Biochemist: The target is restriction endonuclease subunit S from Lachnospiraceae: KKRKQLEGLDILIKARFVEMFGDPIQNEKNWSRRSLEQLCHSIVDCPHSTPNYISEDTGFMCIRTSVVKKNKILWDEIEYIVEDEFNQRIQRKRPEKGDIVYTREGAILGIAAIIDRNCNVALGQRSMLLSPDSSVCTSEFICTAMNSDSFLSNALRGISGSASPHINVGDIKSFEMIAPPLELQRKFSEFNSQVDKFQLIFHIF

The starting nanobody, numbered sequentially along its chain, is: QVQLVESGGGLVQPGRSLRLSCAASGYISSTQITAWYRQAPGKQRELVASILGEDFTQYADSVKGRFTISRDNGKNTVYLQMNSLKPEDTAVYYCNVGGPEYWGQGTQVTVSS

Predicted starting complex, target first:
Amino acid sequence: KKRKQLEGLDILIKARFVEMFGDPIQNEKNWSRRSLEQLCHSIVDCPHSTPNYISEDTGFMCIRTSVVKKNKILWDEIEYIVEDEFNQRIQRKRPEKGDIVYTREGAILGIAAIIDRNCNVALGQRSMLLSPDSSVCTSEFICTAMNSDSFLSNALRGISGSASPHINVGDIKSFEMIAPPLELQRKFSEFNSQVDKFQLIFHIF
Amino acid sequence: QVQLVESGGGLVQPGRSLRLSCAASGYISSTQITAWYRQAPGKQRELVASILGEDFTQYADSVKGRFTISRDNGKNTVYLQMNSLKPEDTAVYYCNVGGPEYWGQGTQVTVSS
Repeated sequence: KKRKQLEGLDILIKARFVEMFGDPIQNEKNWSRRSLEQLCHSIVDCPHSTPNYISEDTGFMCIRTSVVKKNKILWDEIEYIVEDEFNQRIQRKRPEKGDIVYTREGAILGIAAIIDRNCNVALGQRSMLLSPDSSVCTSEFICTAMNSDSFLSNALRGISGSASPHINVGDIKSFEMIAPPLELQRKFSEFNSQVDKFQLIFHIF
Repeated sequence: QVQLVESGGGLVQPGRSLRLSCAASGYISSTQITAWYRQAPGKQRELVASILGEDFTQYADSVKGRFTISRDNGKNTVYLQMNSLKPEDTAVYYCNVGGPEYWGQGTQVTVSS
């Protein structure tokens, strides 16, 4: 019953997005468009090496794609790395609160989630990090748009039946995204906050 | 700025029913949480029921099956139907509209024989 209500809230978030903005690929509301590179101040690939994951809390988290769900990182299942490895894995960009982790290959492909807290975290393999430019977009808007079926279908266009589908960073940077006014995006962020609050207010008792 | 006014409280015997209303001075979107809290003397304020949209409701275990929260489309009003009232339901009941939070002044409900 609770799981079914949570699924209904996810549907509500998607419905609200479509109501406010329309489909991000079809752009039936005729918003201006910008590339993801223009909407983000940074888009970087993860390091390609395999992390040496540790179960015990070292203070340095590492996001394996298995903990990345649509709009959610499973922090309770997070694994860790030693400090030296953390320092190496963040050389291109240190992930920060508000950044988006996007899975780009393997069985878990095309899933976006926001790093929703201040923490020492690095990316594992098979993902990329998008850092939205807060002057033109919100993390909630971009994350929801990137989790749409139409966005994934568009990102995969032209990929033949290879054994391992892949979205590379260069291609994602050039993808056009609708760019509604920032004020409307902030109203959507406020709605997401209400949904989060609704889900949490009975868990604190 | 939204102002909230609760009404419908009173003194009733155990087993009876009351319907609380929360009227808002401005528009309350269905995308905002609306909730009822209560505070009994000497106790902390507790969440009783919440609603998001028309279909997503949650209730405290102590009132589940007896209380129903609902929203009137187009009237900026939220209700709490309280059936099978018990003495332990005695409290001041507050309406809350989330994000930013707006609170009413409260309405007293007393259940006593």

Structural biologist: All the structures and changes in binding here are predictions, not measurements.

Biochemist: What does S50F do in the nanobody's CDR2?

Structural biologist: It is predicted to weaken binding. The small serine grazes target F198, I201 and F202, and with phenylalanine the nanobody cannot be placed reliably. There may be too little room for a ring.

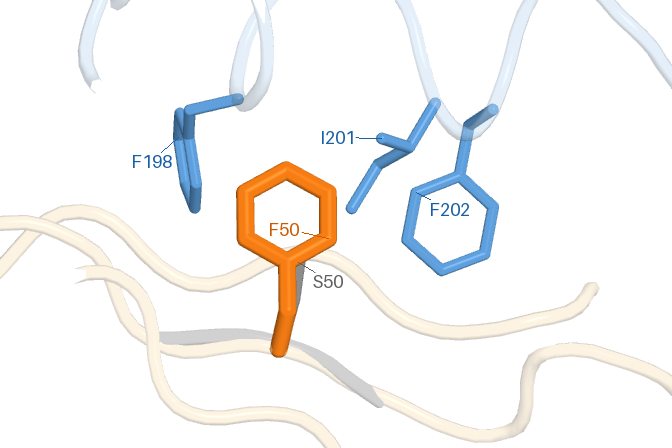
S50F overlaid on the parent's pose, with the old side chain gray, the new one orange and target F198, I201 and F202 blue. Only one of the repeated predictions is pictured each time, with dashes for its possible hydrogen bonds; the text goes by what most predictions agree on, which may be fewer bonds.

Biochemist: And Q58E, also in CDR2?

Structural biologist: That mutant underperforms in silico. Glutamine rests against target F198 and F202, while glutamate yields no dependable complex. Their shapes are similar, so the likely cost is putting a charge against nonpolar rings.

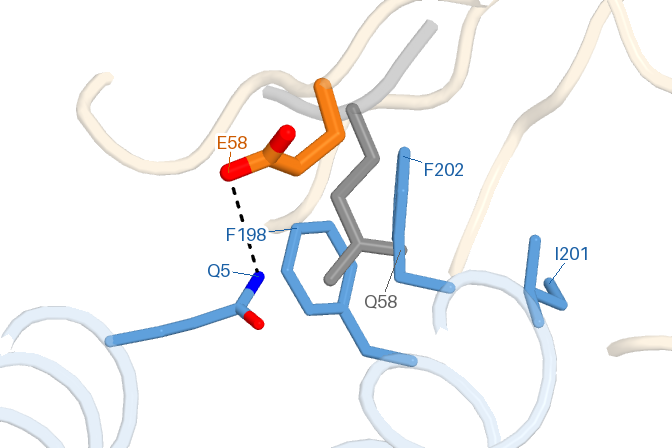
Q58E beside target F198, I201 and F202.

Biochemist: What about G99V in CDR3?

Structural biologist: It is predicted to be helpful, and this mutant becomes the parent. Glycine only brushes target Q194, whereas valine makes a backbone hydrogen bond to it and lies against both Q194 and K197. Nanobody Q32 also reaches Q194, though T31 loses target R16. Valine adds surface and may steady the loop.

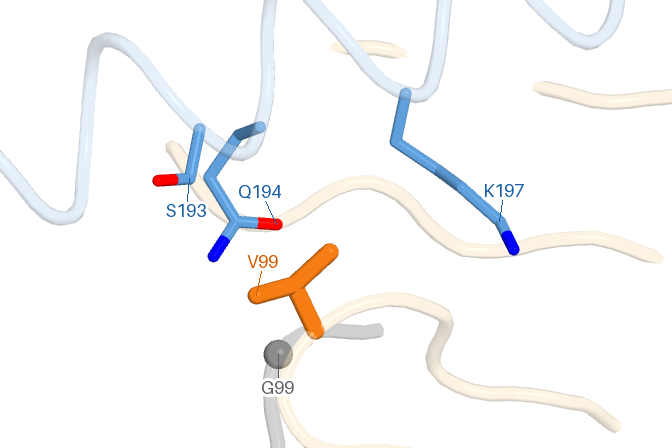
G99V with target S193, Q194 and K197.

Biochemist: How does Q32L in CDR1 fare alongside F56V in CDR2?

Structural biologist: The pair is predicted to be very harmful. In the parent, Q32 touches target Q194, and F56 spans target G8, L9, L12 and F198. The mutant has no convincing pose. Valine may be too short to bridge those two helices, but either swap could be responsible.

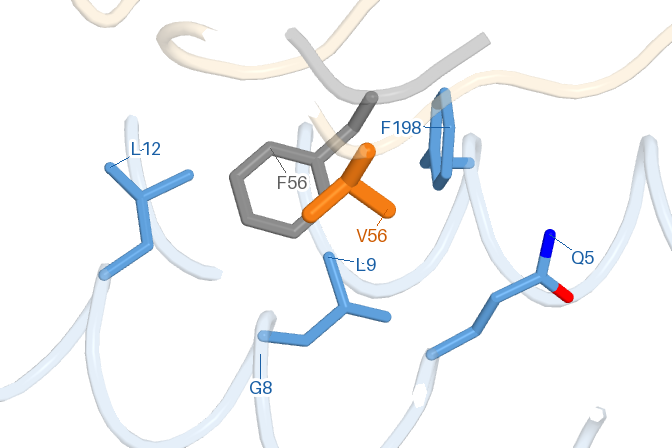
F56V with target G8, L9, L12 and F198.

Biochemist: T31H in CDR1 with L52Q in CDR2?

Structural biologist: Together they are predicted to weaken binding greatly. The threonine contacts target F191, and the leucine covers V195 and F198; where their replacements sit is uncertain. I suspect polar glutamine suits that greasy patch poorly, though the histidine may contribute.

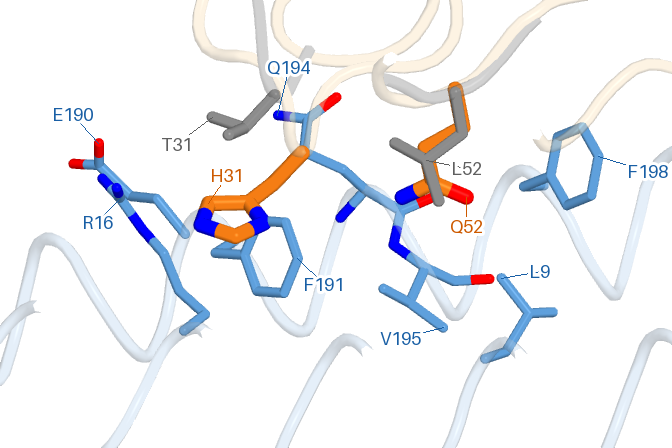
T31H and L52Q overlaid on the parent's pose, near target R16, F191, V195 and F198.

Biochemist: F56Y with G98F, which is in CDR3?

Structural biologist: This mutant underperforms badly in silico, with no reliable placement. Tyrosine adds a hydroxyl to a ring in largely nonpolar surroundings, and phenylalanine adds bulk where glycine just skims target K197. Either could disturb the fit.

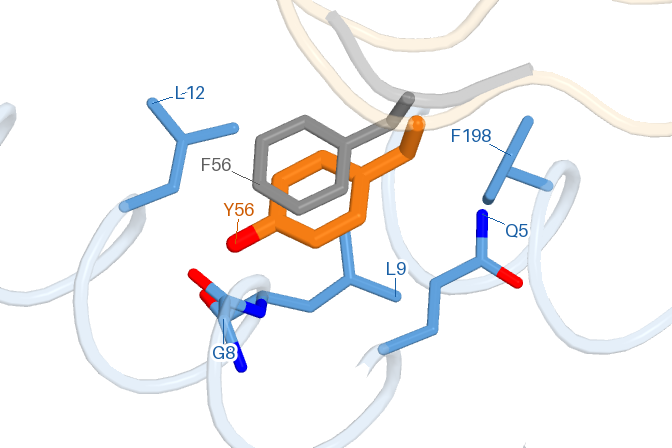
F56Y overlaid on the parent's pose, among target G8, L9, L12 and F198.

Biochemist: What if F56Y comes with T57P next door?

Structural biologist: That is also predicted to be very harmful, and the pose is unresolved. The parent's T57 backbone hydrogen-bonds to target Q5, which proline, rigid and lacking an amide hydrogen, could disrupt. Tyrosine is common to both mutants, but neither isolates it.

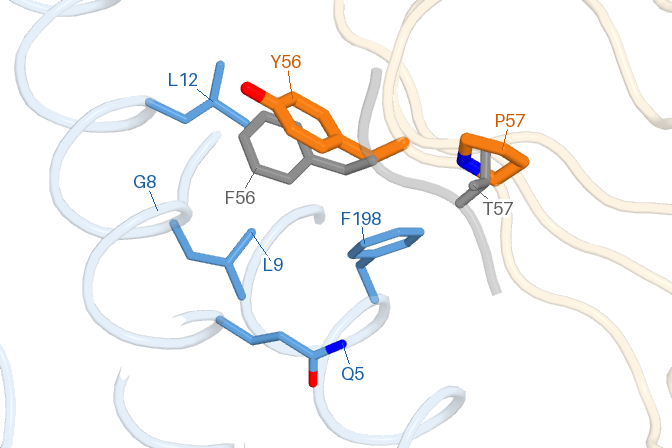
F56Y and T57P with target Q5, L9, L12 and F198.

Biochemist: And F56Q with Q58W?

Structural biologist: Binding is predicted to weaken sharply, and no trustworthy complex emerges. The nanobody gives up its bridging ring and a glutamine that, in this parent, touches target F198 and F202 and hydrogen-bonds to their backbone. A new ring at 58 apparently cannot compensate.

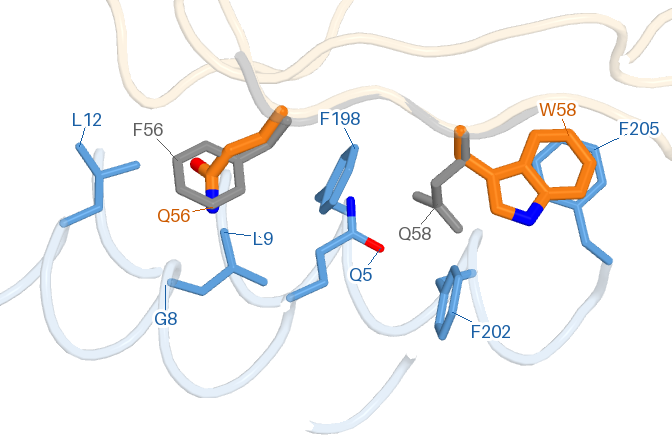
F56Q and Q58W overlaid on the parent's pose, near target L9, L12, F198 and F202.

Biochemist: How about T57S with G98S?

Structural biologist: It underperforms by a wide margin in silico, without a settled pose. The old contacts don't explain this well: serine could keep the backbone bond to target Q5, and G98 hardly meets target K197.

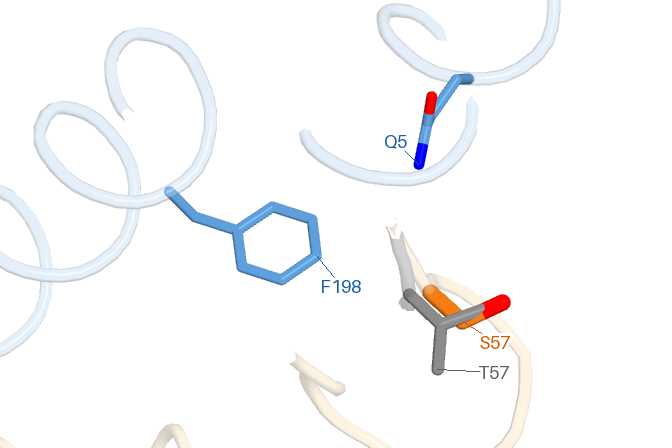
T57S with target Q5 and F198.

Biochemist: What does G98D do alone?

Structural biologist: It is predicted to be harmful. Target K197 lies near the glycine and might seem a partner for aspartate, but there is no credible pose to support that pairing. This loop may need glycine's flexibility.

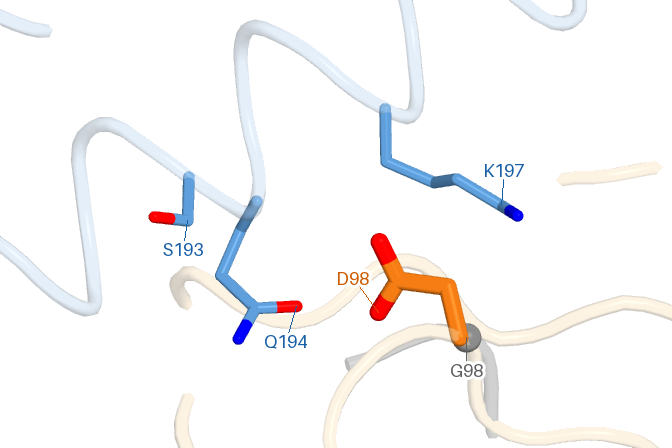
G98D overlaid on the parent's pose, near target S193, Q194 and K197.

Biochemist: S50I together with F56W?

Structural biologist: They are predicted to weaken binding substantially, leaving the placement uncertain. Both enlarge side chains beside target F198, where S50 also brushes target I201 and F56 already fits against the other helix. Crowding is plausible at either position.

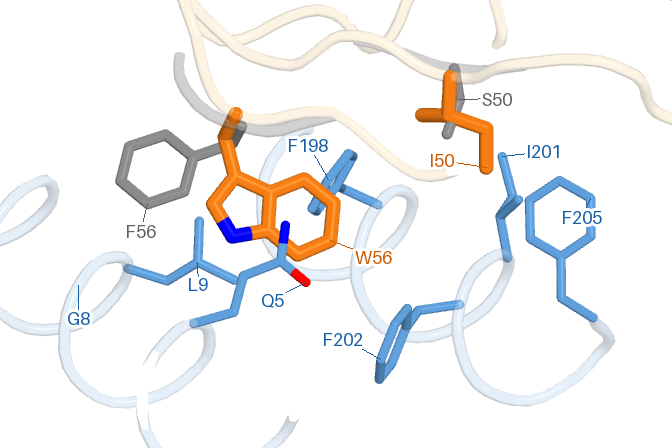
S50I and F56W overlaid on the parent's pose, near target L9, F198, I201 and F202.

Biochemist: And I33V in CDR1 with L52I?

Structural biologist: This mutant outperforms the parent in silico and replaces it. V33 keeps the backbone hydrogen bond to target Q194 and the contacts with K197 and F198, I52 stays on V195 and F198, and both now nestle against Q194. Target K197 also gains hydrogen bonds from nanobody N96 and the G98 backbone, plus a salt bridge from E101. Reshaping these hydrophobic residues may let CDR3 settle closer, though I can't credit either swap alone.

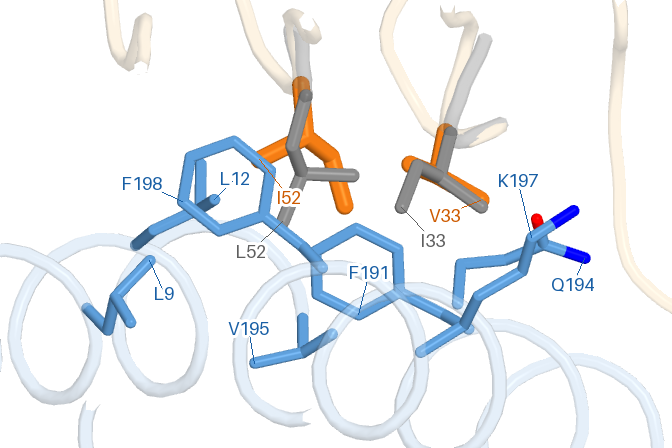
I33V and L52I with target Q194, V195, K197 and F198.

Biochemist: On that parent, what about S50A with G98D?

Structural biologist: The combination is predicted to be very harmful. Here S50 leans on target F198 and the G98 backbone bonds to target K197, while the mutant has no clear docking arrangement. Aspartate might upset the new network around K197, but alanine's part is unknown.

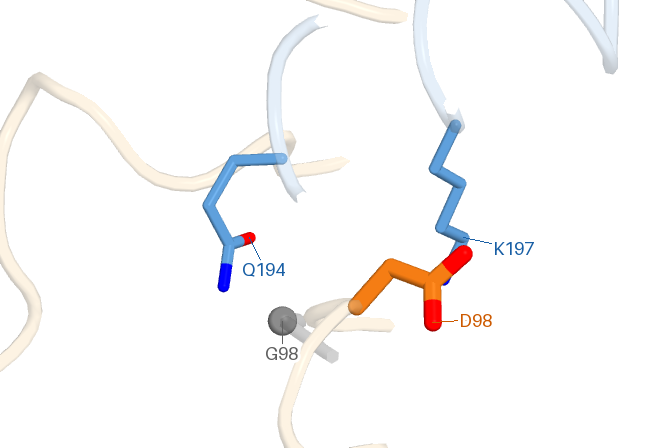
G98D overlaid on the parent's pose, beside target Q194 and K197.

Biochemist: And S50A with T31D?

Structural biologist: It underperforms severely in silico. The parent's T31 touches target R16 and F191, and its S50 touches F198, but the mutant cannot be positioned with confidence. Those contacts offer little explanation, since aspartate could in principle pair with the arginine.

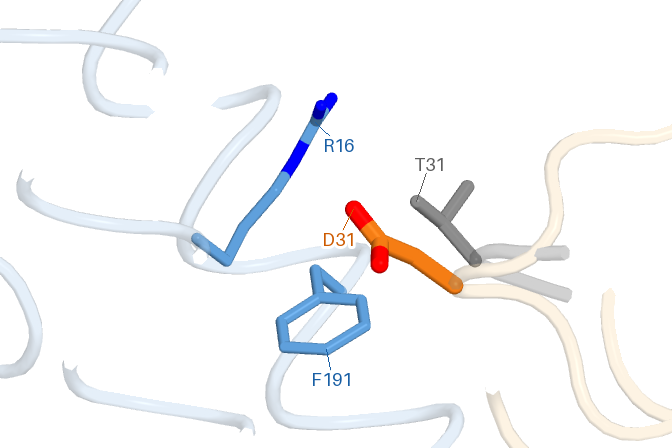
T31D overlaid on the parent's pose, beside target R16 and F191.

Biochemist: Y59W in CDR2 with G98D?

Structural biologist: That is predicted to weaken binding. Neither residue at 59 makes a lasting target contact. The nanobody adopts a different pose, in which position 98 trades its backbone bond to target K197 for one to K187 and a salt bridge with R16. A new salt bridge need not mean a better interface.

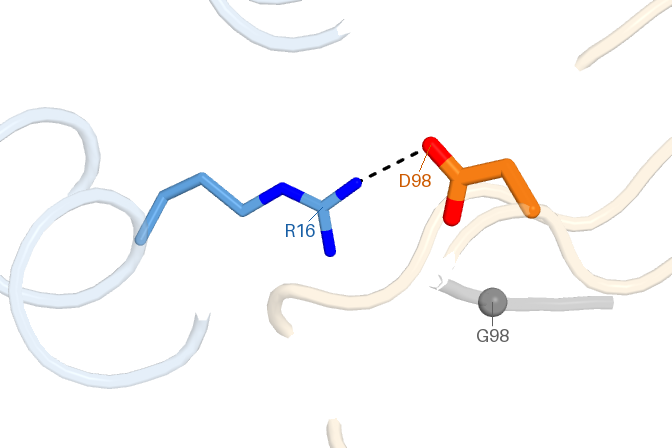
G98D near target R16, with the parent laid onto the mutant's pose.

Biochemist: What about T31D with P100N in CDR3?

Structural biologist: The pair is predicted to strengthen binding, and both swaps carry forward. D31 keeps threonine's contacts with target R16 and F191 and adds a salt bridge to R16. Nanobody I52 gains F191, although Q32 loses target Q194, and V33 and N96 lose K197. Position 100 has no steady contact before or after. The salt bridge is an appealing explanation, but removing proline may also matter by relaxing CDR3.

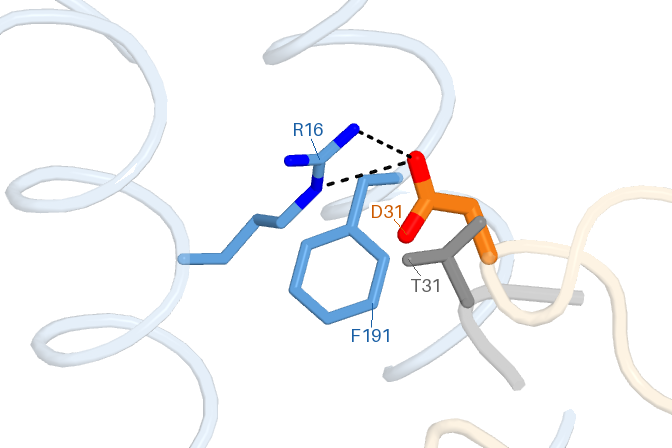
T31D with target R16 and F191.

Biochemist: How do S50A and G98D fare on this parent?

Structural biologist: Here they are predicted to be helpful, giving a new parent. Alanine touches target F202 as well as serine's partner F198. Where glycine's backbone bonds to target Q194, D98 hydrogen-bonds to Q194 and forms a salt bridge with K197. Nanobody Q32 regains Q194, though Q58 loses its bond to the F198 backbone and K64 approaches the like-charged target K1. The same pair is predicted to be very harmful without T31D and P100N, so those swaps perhaps reposition the loops to accommodate it.

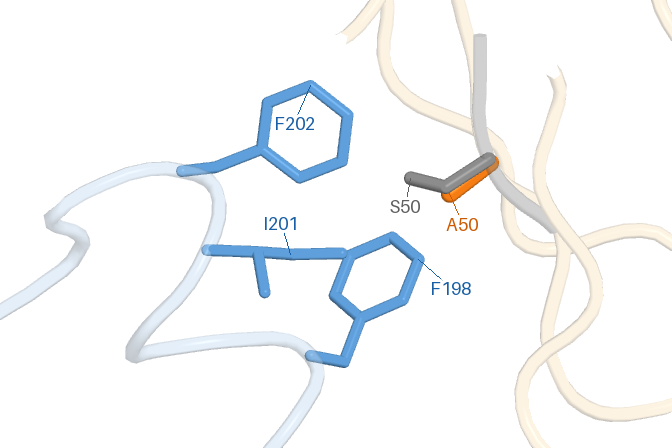
S50A with target F198, I201 and F202.

Biochemist: And A50F?

Structural biologist: It underperforms heavily in silico. Alanine fits against target F198 and F202, whereas phenylalanine leaves no believable pose. As with S50F, the space seems too tight for a ring.

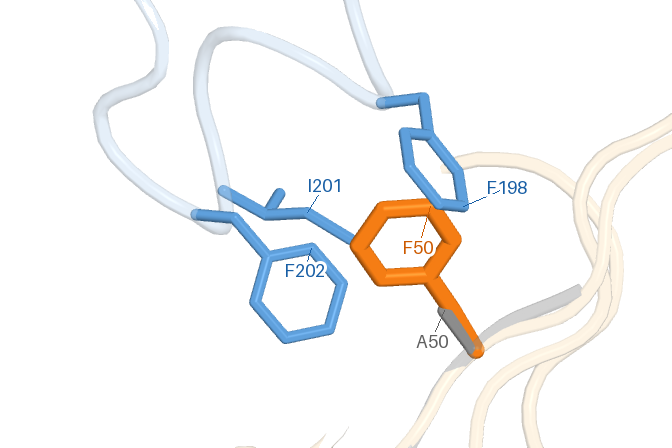
A50F overlaid on the parent's pose, against target F198, I201 and F202.

Biochemist: Which design is best overall?

Structural biologist: The one carrying T31D, I33V, S50A, L52I, G98D, G99V and P100N. It far outperforms the starting nanobody in silico, with a confidently predicted interface. Its sequence is: QVQLVESGGGLVQPGRSLRLSCAASGYISSDQVTAWYRQAPGKQRELVAAIIGEDFTQYADSVKGRFTISRDNGKNTVYLQMNSLKPEDTAVYYCNVDVNEYWGQGTQVTVSS

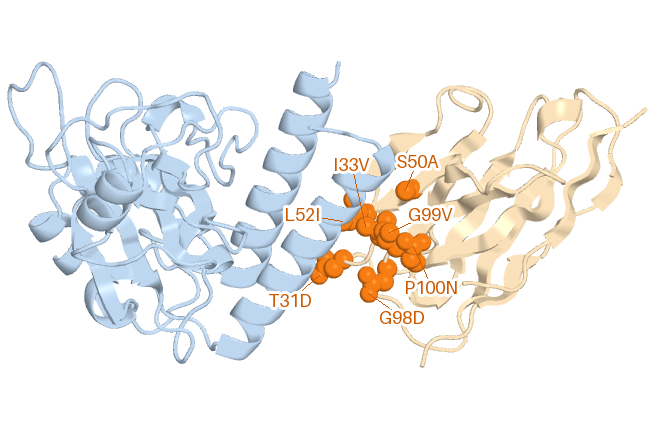
The final complex, with the target pale blue, the nanobody pale orange and side chains that differ from the start as orange spheres.

Biochemist: So what does this target want from a binder?

Structural biologist: The predictions favor close hydrophobic cover around target F198. On the nanobody, that means phenylalanine at 56 reaching across to target G8, L9 and L12, branched aliphatic residues at 33 and 52, and a small residue at 50. Neutral Q58 lies on target F198 and F202, while framework L47 covers I201 and F202.

Around that core, they favor a backbone hydrogen bond from position 33 to target Q194, valine at 99 against K197 and I201, and aspartates at 31 and 98 paired with target R16 and K197. The aspartates depend on context: both appear in improved mutants only when the nanobody also has N100.

They disfavor bulk at 50 and a negative charge at 58. Replacing F56 or making 52 polar also looks risky, though that evidence comes only from paired swaps.